A tyrosine sits in a loop near the start of the target chain, on a surface that also offers nonpolar strand residues and a helix bearing aromatic rings. The target is the solute-binding protein family 3/N-terminal domain-containing protein from Colwellia sp. PAMC 20917, possibly just one domain of it.

Target sequence: MQAAIPTETSYLPVKRAVTALELGQIDFDVVSPNWFKDKIIGVDYVSSVPLFEVTEYFVTLPNVAVEFNQAEMAYGQLVGTVAGYAYFDDDKFTRADFLSESELVKGLAKGRFKVAIIEERAAQYWAEKHQTSIALASLHTKGDIVIRLRK

Starting binder, a 63-residue, three-helix miniprotein: MDELSFEELFERISEITKNASPETREAIRFALNFFKEEYEGKKKYSFPAIEMALEILSKYRLR

Here is the predicted structure of the unmutated complex.
Amino acid sequence: MQAAIPTETSYLPVKRAVTALELGQIDFDVVSPNWFKDKIIGVDYVSSVPLFEVTEYFVTLPNVAVEFNQAEMAYGQLVGTVAGYAYFDDDKFTRADFLSESELVKGLAKGRFKVAIIEERAAQYWAEKHQTSIALASLHTKGDIVIRLRK
Amino acid sequence: MDELSFEELFERISEITKNASPETREAIRFALNFFKEEYEGKKKYSFPAIEMALEILSKYRLR
């Protein structure tokens, strides 16, 4: 029930649930339009004012940051991603799916990939927890989290 | 109107969850007020606190 023991917990589990509202399985969801290729907010739905802003970066170890200081430098490469999360541009790179943002930071430290897509707050939090230095090398996308409901 | 204010959101969520337990409804109201305070700049919450509020909304959107 509680998030008091967040082992293997991903920060944005709502990225996995996007289709459930569309299929009628849930009554509202928590999303950002920037997670999807066609910006699905505003079709058959109404959305709330922003709850808060999320900023996703291409995250690297510091000594690798210059290699990825523009987003397109990740294209065609292996990119650490959270399994099941929607990424608007995942047709442009190869996903290395890991269970959570925590595991992505560990994967960077262990050299499993040079770059991962991680939300800023999560990246900084897990870098501190895992005592790993990271760089927010370039912007992936920035947008607001909103609640989306059917009209 | 393609964007709901927090008041309108509270009303819509309250209707959607009208048959949920009082505990569930209070948890959802808590999470919504949490984000309202963050949005209005009145509070700056830690990462675990934001994660918890998102988890509440994610869990209880199913009724």

Every structure and binding outcome here is computed, not measured. That target tyrosine is Tyr11. All mutations are in the binder, and each candidate is made from and compared with the baseline, the best design so far.

## Candidate 1: Three leucines

Problem: Binder Leu9 rests on target Ser48 and Ile147, Leu32 grazes Ile147, and Leu54 lies against Tyr11 and Phe52. What do L9S, L32V and L54I do?

Solution: They are predicted to diminish binding. Binder Ser9 only brushes target Ser48, Val32 has no stable contact, and Ile54 keeps its partners while adding Pro13. Lost nonpolar bulk at 9 is a plausible cause.

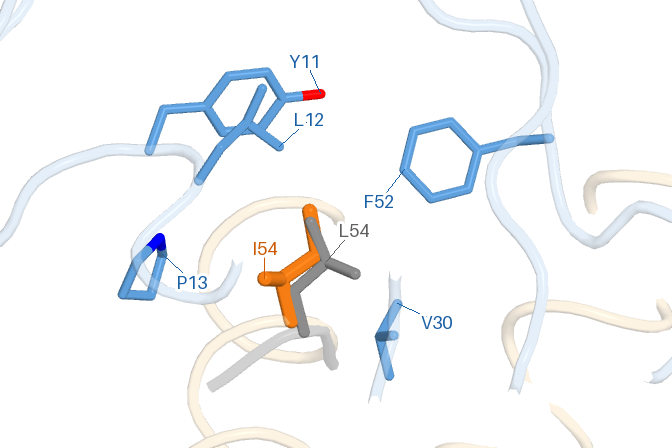
L54I near target Tyr11, Pro13 and Phe52, with the old side chain gray, the new one orange and target residues blue. The close-ups each come from a single predicted structure, whose polar contacts are dashed; a bond that most other predictions lack is treated as absent in the text.

## Candidate 2: Polar replacements

Problem: Binder Leu4 touches target Val46 and Ser47, with backbone hydrogen bonds to Ser47 and Val49. Binder Phe47 meets target Tyr11, Arg121, Ala122 and Tyr125. What follows from L4N, F47Y and, beside target Tyr11 and Phe52, L54T?

Solution: The modelled interaction gets weaker. Binder Asn4 keeps only the Val49 bond, Tyr47 trades target Tyr11 for Trp126, and Thr54 just grazes Val30 and Phe52. Small polar groups probably cover these nonpolar patches less well than leucine.

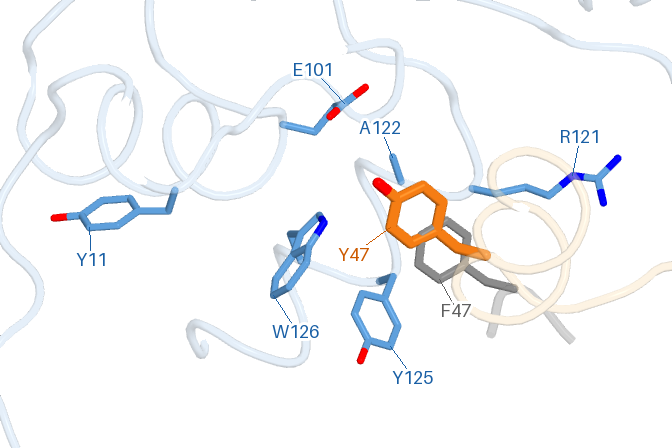
F47Y among target Tyr11, Arg121, Tyr125 and Trp126.

## Candidate 3: Positions 9, 48 and 60

Problem: Binder Leu9 covers target Ile147, Pro48 leans on Tyr125, and Tyr60 skims Phe28. How do L9R, P48A and Y60E fare?

Solution: Predicted binding is sharply reduced, and the binder cannot be placed reliably. A charge against target Ile147 could be costly, but there are no trustworthy contacts to check.

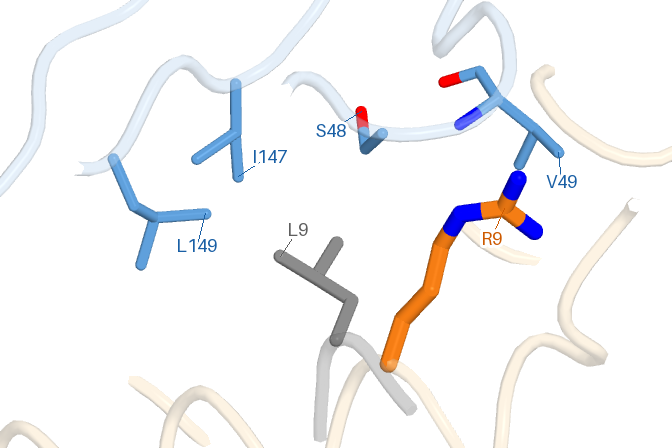
L9R, overlaid on the earlier design's pose, near target Ser48, Ile147 and Leu149.

## Candidate 4: Positions 4, 9 and 61

Problem: Binder Leu4 and Leu9 lie along target Val46 to Ser48, while Arg61 rests on Ile26 and Phe28 and bonds to the Asp27 backbone. What about L4R, L9W and R61K?

Solution: The set is computed to be highly unfavorable, leaving the binding arrangement uncertain. Charge at 4 or excess bulk at 9 may be responsible.

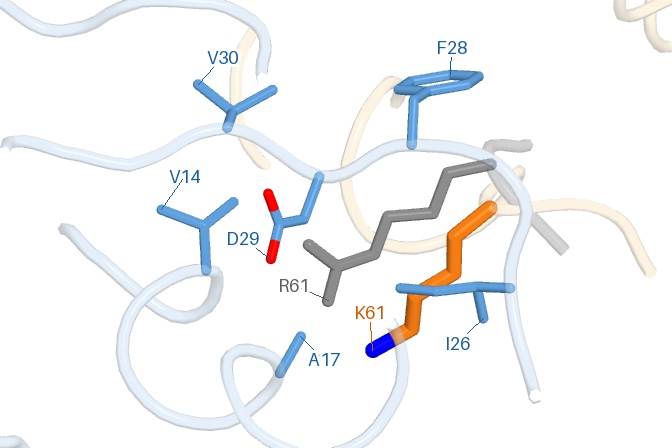
R61K near target Ile26, Phe28 and Val30.

## Candidate 5: Conservative swaps

Problem: Binder Ile13 sits against target Phe28, and Lys59 has no lasting partner. Do I13V and K59R matter?

Solution: Predicted binding is essentially unchanged, and the baseline stays. Binder Val13 lightly touches target Phe28 and Leu149, while Arg59 remains unengaged. Slightly less bulk at 13 seems tolerable.

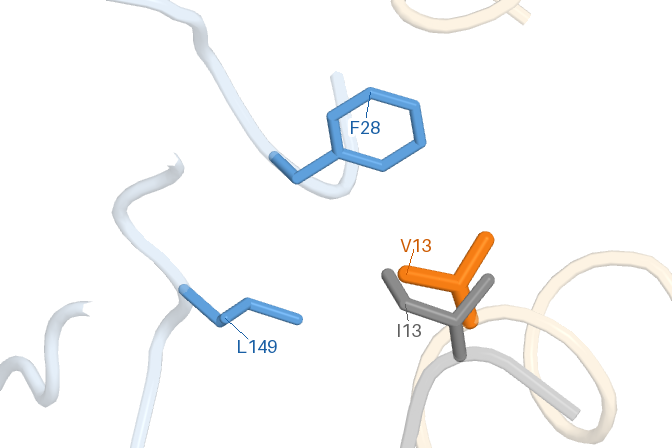
I13V beside target Phe28 and Leu149.

## Candidate 6: A hydroxyl and an isomer

Problem: Binder Phe47 bridges target Tyr11 and the helix around Tyr125, and Leu62 touches Ile26. What do F47Y and L62I bring?

Solution: The modelled interaction stays about level, so neither is kept. Binder Tyr47 again gains target Trp126 and loses Tyr11, perhaps an even exchange. Binder Ile62 retains target Ile26.

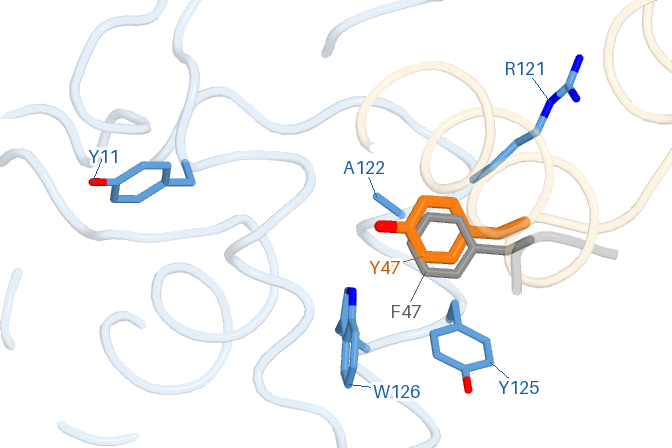
F47Y with target Tyr11, Tyr125 and Trp126.

## Candidate 7: The N-terminus and position 47

Problem: Binder Met1 has no regular contact, Glu3 lies on target Val49, and Phe47 spans Tyr11 and the nearby helix. How do M1S, E3I and F47Y fare?

Solution: They are predicted to boost binding, and all enter the baseline. Binder Ser1 stays free, Ile3 meets target Val49, and Tyr47 now reaches Trp126 without leaving Tyr11. Isoleucine plausibly suits a valine neighbor better than glutamate does, though no mutation is tested alone.

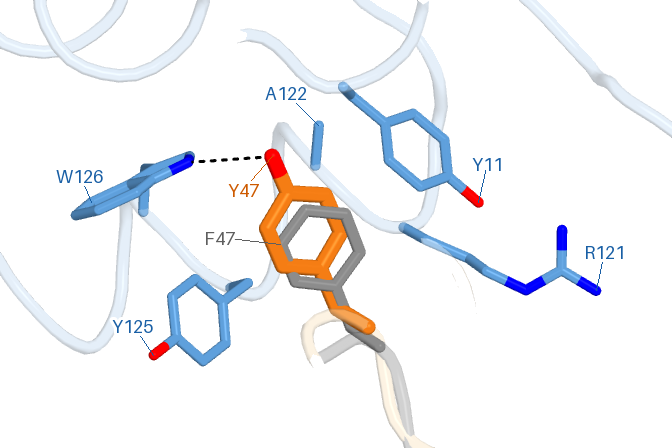
F47Y facing target Tyr11, Ala122, Tyr125 and Trp126.

## Candidate 8: Positions 5, 28 and 55

Problem: Binder Ser5 brushes target Val49, while Ile28 and Glu55 make no persistent contact. What comes of S5N, I28L and E55K?

Solution: Predicted binding is improved, and all three carry forward. Binder Asn5 still brushes target Val49, Leu28 grazes Phe28, and Lys55 settles on Tyr11. Binder Lys44 also gains target Arg121, and Glu51 hydrogen-bonds to Ser10. Lysine's long hydrocarbon stem may help cover the tyrosine ring.

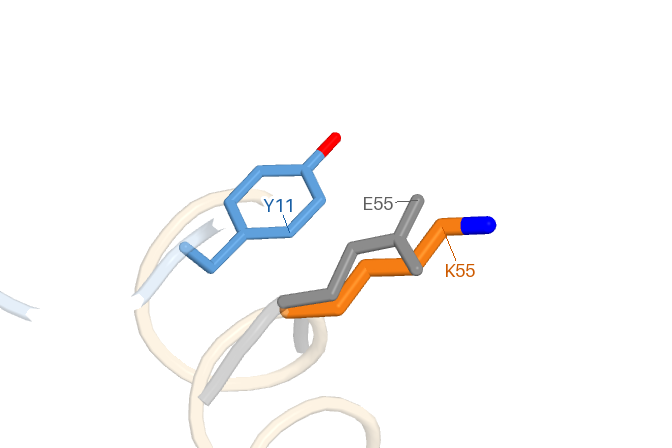
E55K beside target Tyr11.

## Candidate 9: Around the target's aromatic rings

Problem: Binder Phe35 covers target Leu51 and Phe52, Leu54 touches Tyr11, Leu12, Pro13 and Phe52, and Lys55 rests on Tyr11. What do F35M, L54H and K55F do?

Solution: They are predicted to weaken binding greatly. Binder Met35 and Phe55 keep their partners, but His54 abandons its own for target Val30. A polar ring likely fits this greasy spot poorly.

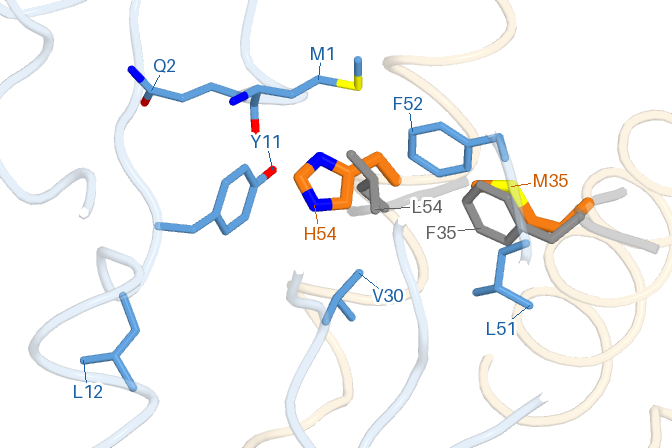
L54H and F35M near target Tyr11, Val30, Leu51 and Phe52.

## Candidate 10: An amide and a proline

Problem: Binder Asp2 pairs its backbone with target Ser47, and Leu9 contacts Ser48 and Ile147. What follows from D2N and L9P?

Solution: The modelled interaction gets much weaker. Binder Asn2 keeps its backbone bond and adds a hydrogen bond to target Lys151, but Pro9 loses Ile147. Proline lacks a backbone NH and may also distort the first helix.

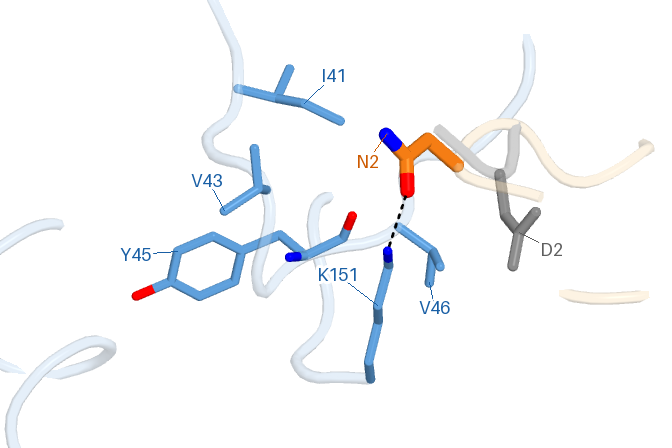
D2N near target Val46 and Lys151.

## Candidate 11: Nonpolar replacements

Problem: Binder Asp2 bonds to target Ser47, Pro48 touches Tyr125, and Lys55 touches Tyr11. How do D2W, P48M and K55V fare?

Solution: They are computed to be unfavorable. All three keep their contacts, and binder Trp2 adds target Val46, while Glu38 loses Phe52 and its salt bridge to Arg121. The contacts offer no clear culprit.

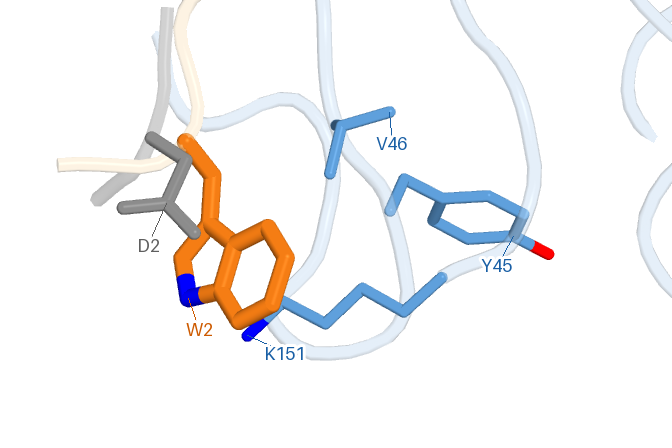
D2W near target Tyr45, Val46 and Lys151.

## Candidate 12: Two rings

Problem: Binder Phe6 spans target Val49 and Leu51, and Pro48 sits against Tyr125. What about F6L and P48R?

Solution: Predicted binding is steeply reduced. Binder Leu6 no longer reaches target Leu51, while Arg48 still meets Tyr125. Lost coverage may matter, as may losing a rigid proline near the start of the third helix.

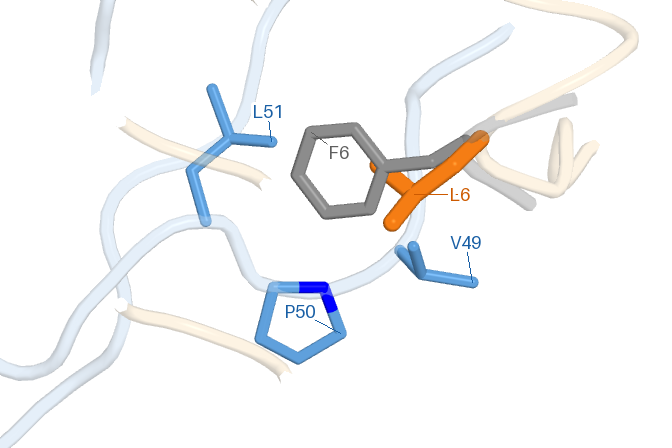
F6L beside target Val49, Pro50 and Leu51.

## Candidate 13: Positions 4, 32 and 58

Problem: Binder Leu4 rests on target Val46, Leu32 skims Ile147, and Ser58 touches Tyr11. What do L4M, L32Y and S58A bring?

Solution: They are predicted to diminish binding substantially. Binder Met4 keeps its backbone bonds and adds packing against target Ser47, Ser48 and Leu149. Binder Ala58 retains target Tyr11, while Tyr32 has no stable partner. These local changes hardly explain the drop, though the bulkier tyrosine could disturb the binder's own packing.

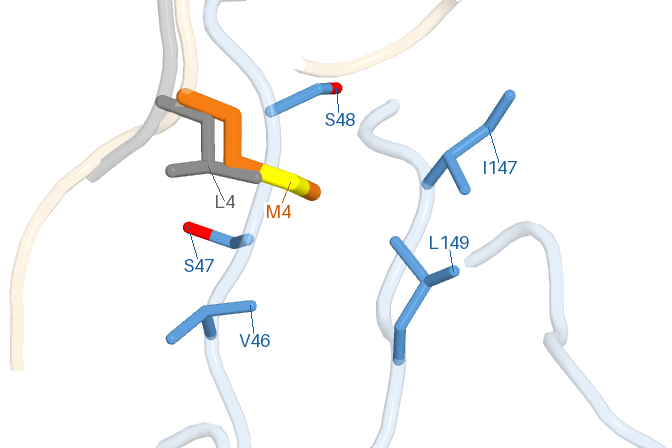
L4M along target Val46, Ser47, Ser48 and Leu149.

## Candidate 14: Two glutamates

Problem: Binder Glu38 touches target Phe52 and forms a salt bridge with Arg121. Binder Glu51 lies against target Ser10 and Tyr11, hydrogen-bonding to both. What do E38L and E51Q do?

Solution: They are predicted to strengthen binding, and both join the baseline. Binder Leu38 grazes target Leu51 and Phe52, Gln51 keeps only its packing on Tyr11, and Tyr45 now leans on Arg121. Burying charge costs favorable interactions with water, so neutral residues may suit this surface despite the lost bonds.

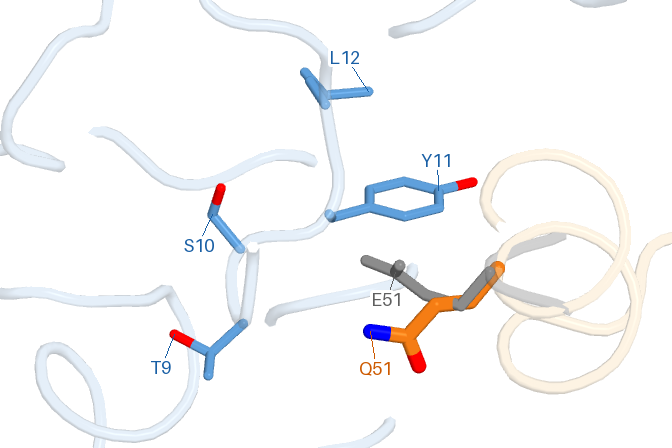
E51Q beside target Ser10 and Tyr11.

## Candidate 15: Neighbors in the first loop

Problem: Binder Leu4 lies on target Val46, and Asn5 brushes Val49. What comes of L4M and N5D?

Solution: Predicted binding holds about steady, and the baseline stands. Binder Met4 again spreads to target Leu149, which Ile13 loses, and Asp5 remains peripheral. Methionine appears tolerated, pointing to L32Y or S58A in candidate 13.

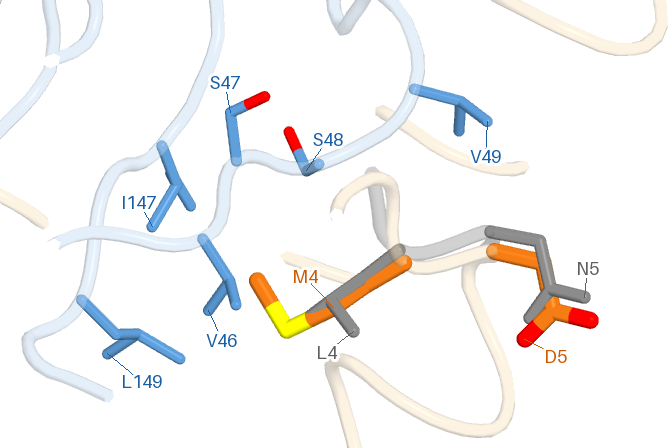
L4M and N5D near target Val46, Val49 and Leu149.

## Candidate 16: Positions 5, 17 and 63

Problem: Binder Asn5 skims target Val49, Thr17 is unengaged, and Arg63 holds Asp27 through packing, a backbone hydrogen bond and a salt bridge. How do N5T, T17A and R63N fare?

Solution: They are computed to be roughly neutral and are not kept. Binder Thr5 and Ala17 change little. Binder Asn63 retains the backbone bond, touches target Gln25 and hydrogen-bonds to the Gly24 backbone, perhaps offsetting the lost salt bridge.

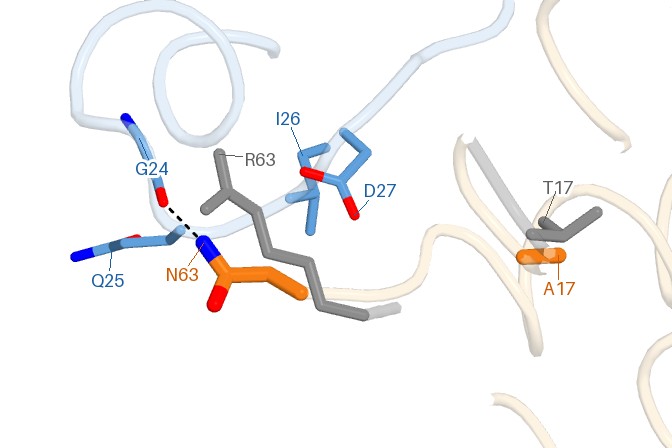
R63N and T17A, with target Gly24, Gln25 and Asp27.

## Candidate 17: Charged replacements

Problem: Binder Asn5 grazes target Val49, while Tyr45 hydrogen-bonds to Tyr11 and rests on Arg121. What follows from N5E and Y45R?

Solution: The modelled interaction gets weaker. Binder Glu5 stays peripheral. Binder Arg45 exchanges the target Tyr11 bond for one to the Glu53 backbone and brings positive charge close to Arg121, making repulsion a likely cause.

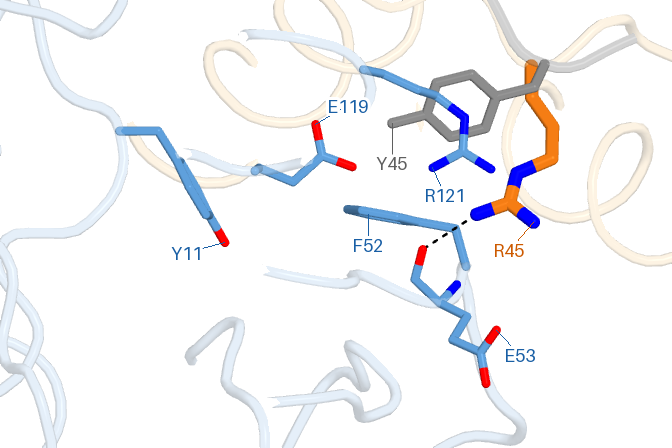
Y45R near target Tyr11, Glu53 and Arg121.

## What the predictions favor

The best design is candidate 14, carrying M1S, E3I, S5N, I28L, E38L, F47Y, E51Q and E55K. Its predicted binding is far better than the start's, and its interface is modelled with confidence.

Final sequence: SDILNFEELFERISEITKNASPETREALRFALNFFKELYEGKKKYSYPAIQMALKILSKYRLR

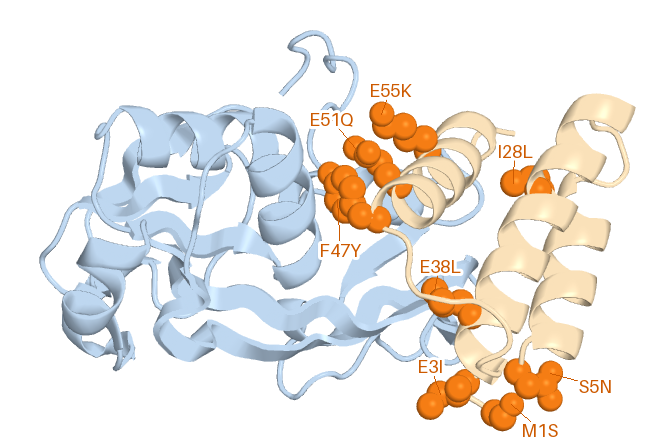
The final complex, with the target pale blue, the binder pale orange and side chains that differ from the start as orange spheres.

Because mutations come in groups, individual preferences remain inferences. Along the target's Val46 to Leu51 stretch, the predictions favor backbone pairing by binder Asp2 and Leu4, with nonpolar cover from Ile3, Leu4 and Phe6. Binder position 9 favors leucine against target Ile147: every candidate replacing it loses predicted binding.

Around target Tyr11 and Phe52, the models favor nonpolar binder Phe35, Ile50 and Leu54, uncharged residues at 38 and 51, and a tyrosine at 45 that hydrogen-bonds to Tyr11. Binder Tyr47 and Pro48 supply rings against target Tyr125, with Tyr47 also hydrogen-bonding to Trp126. The binder's tail, Arg61 to Arg63, lies along target Ile26 to Phe28, and positions 62 and 63 appear to allow some variation.

The predictions argue against small polar or charged residues at binder positions 4 and 9, polar residues at 54, replacing Pro48, and an arginine at 45 facing target Arg121.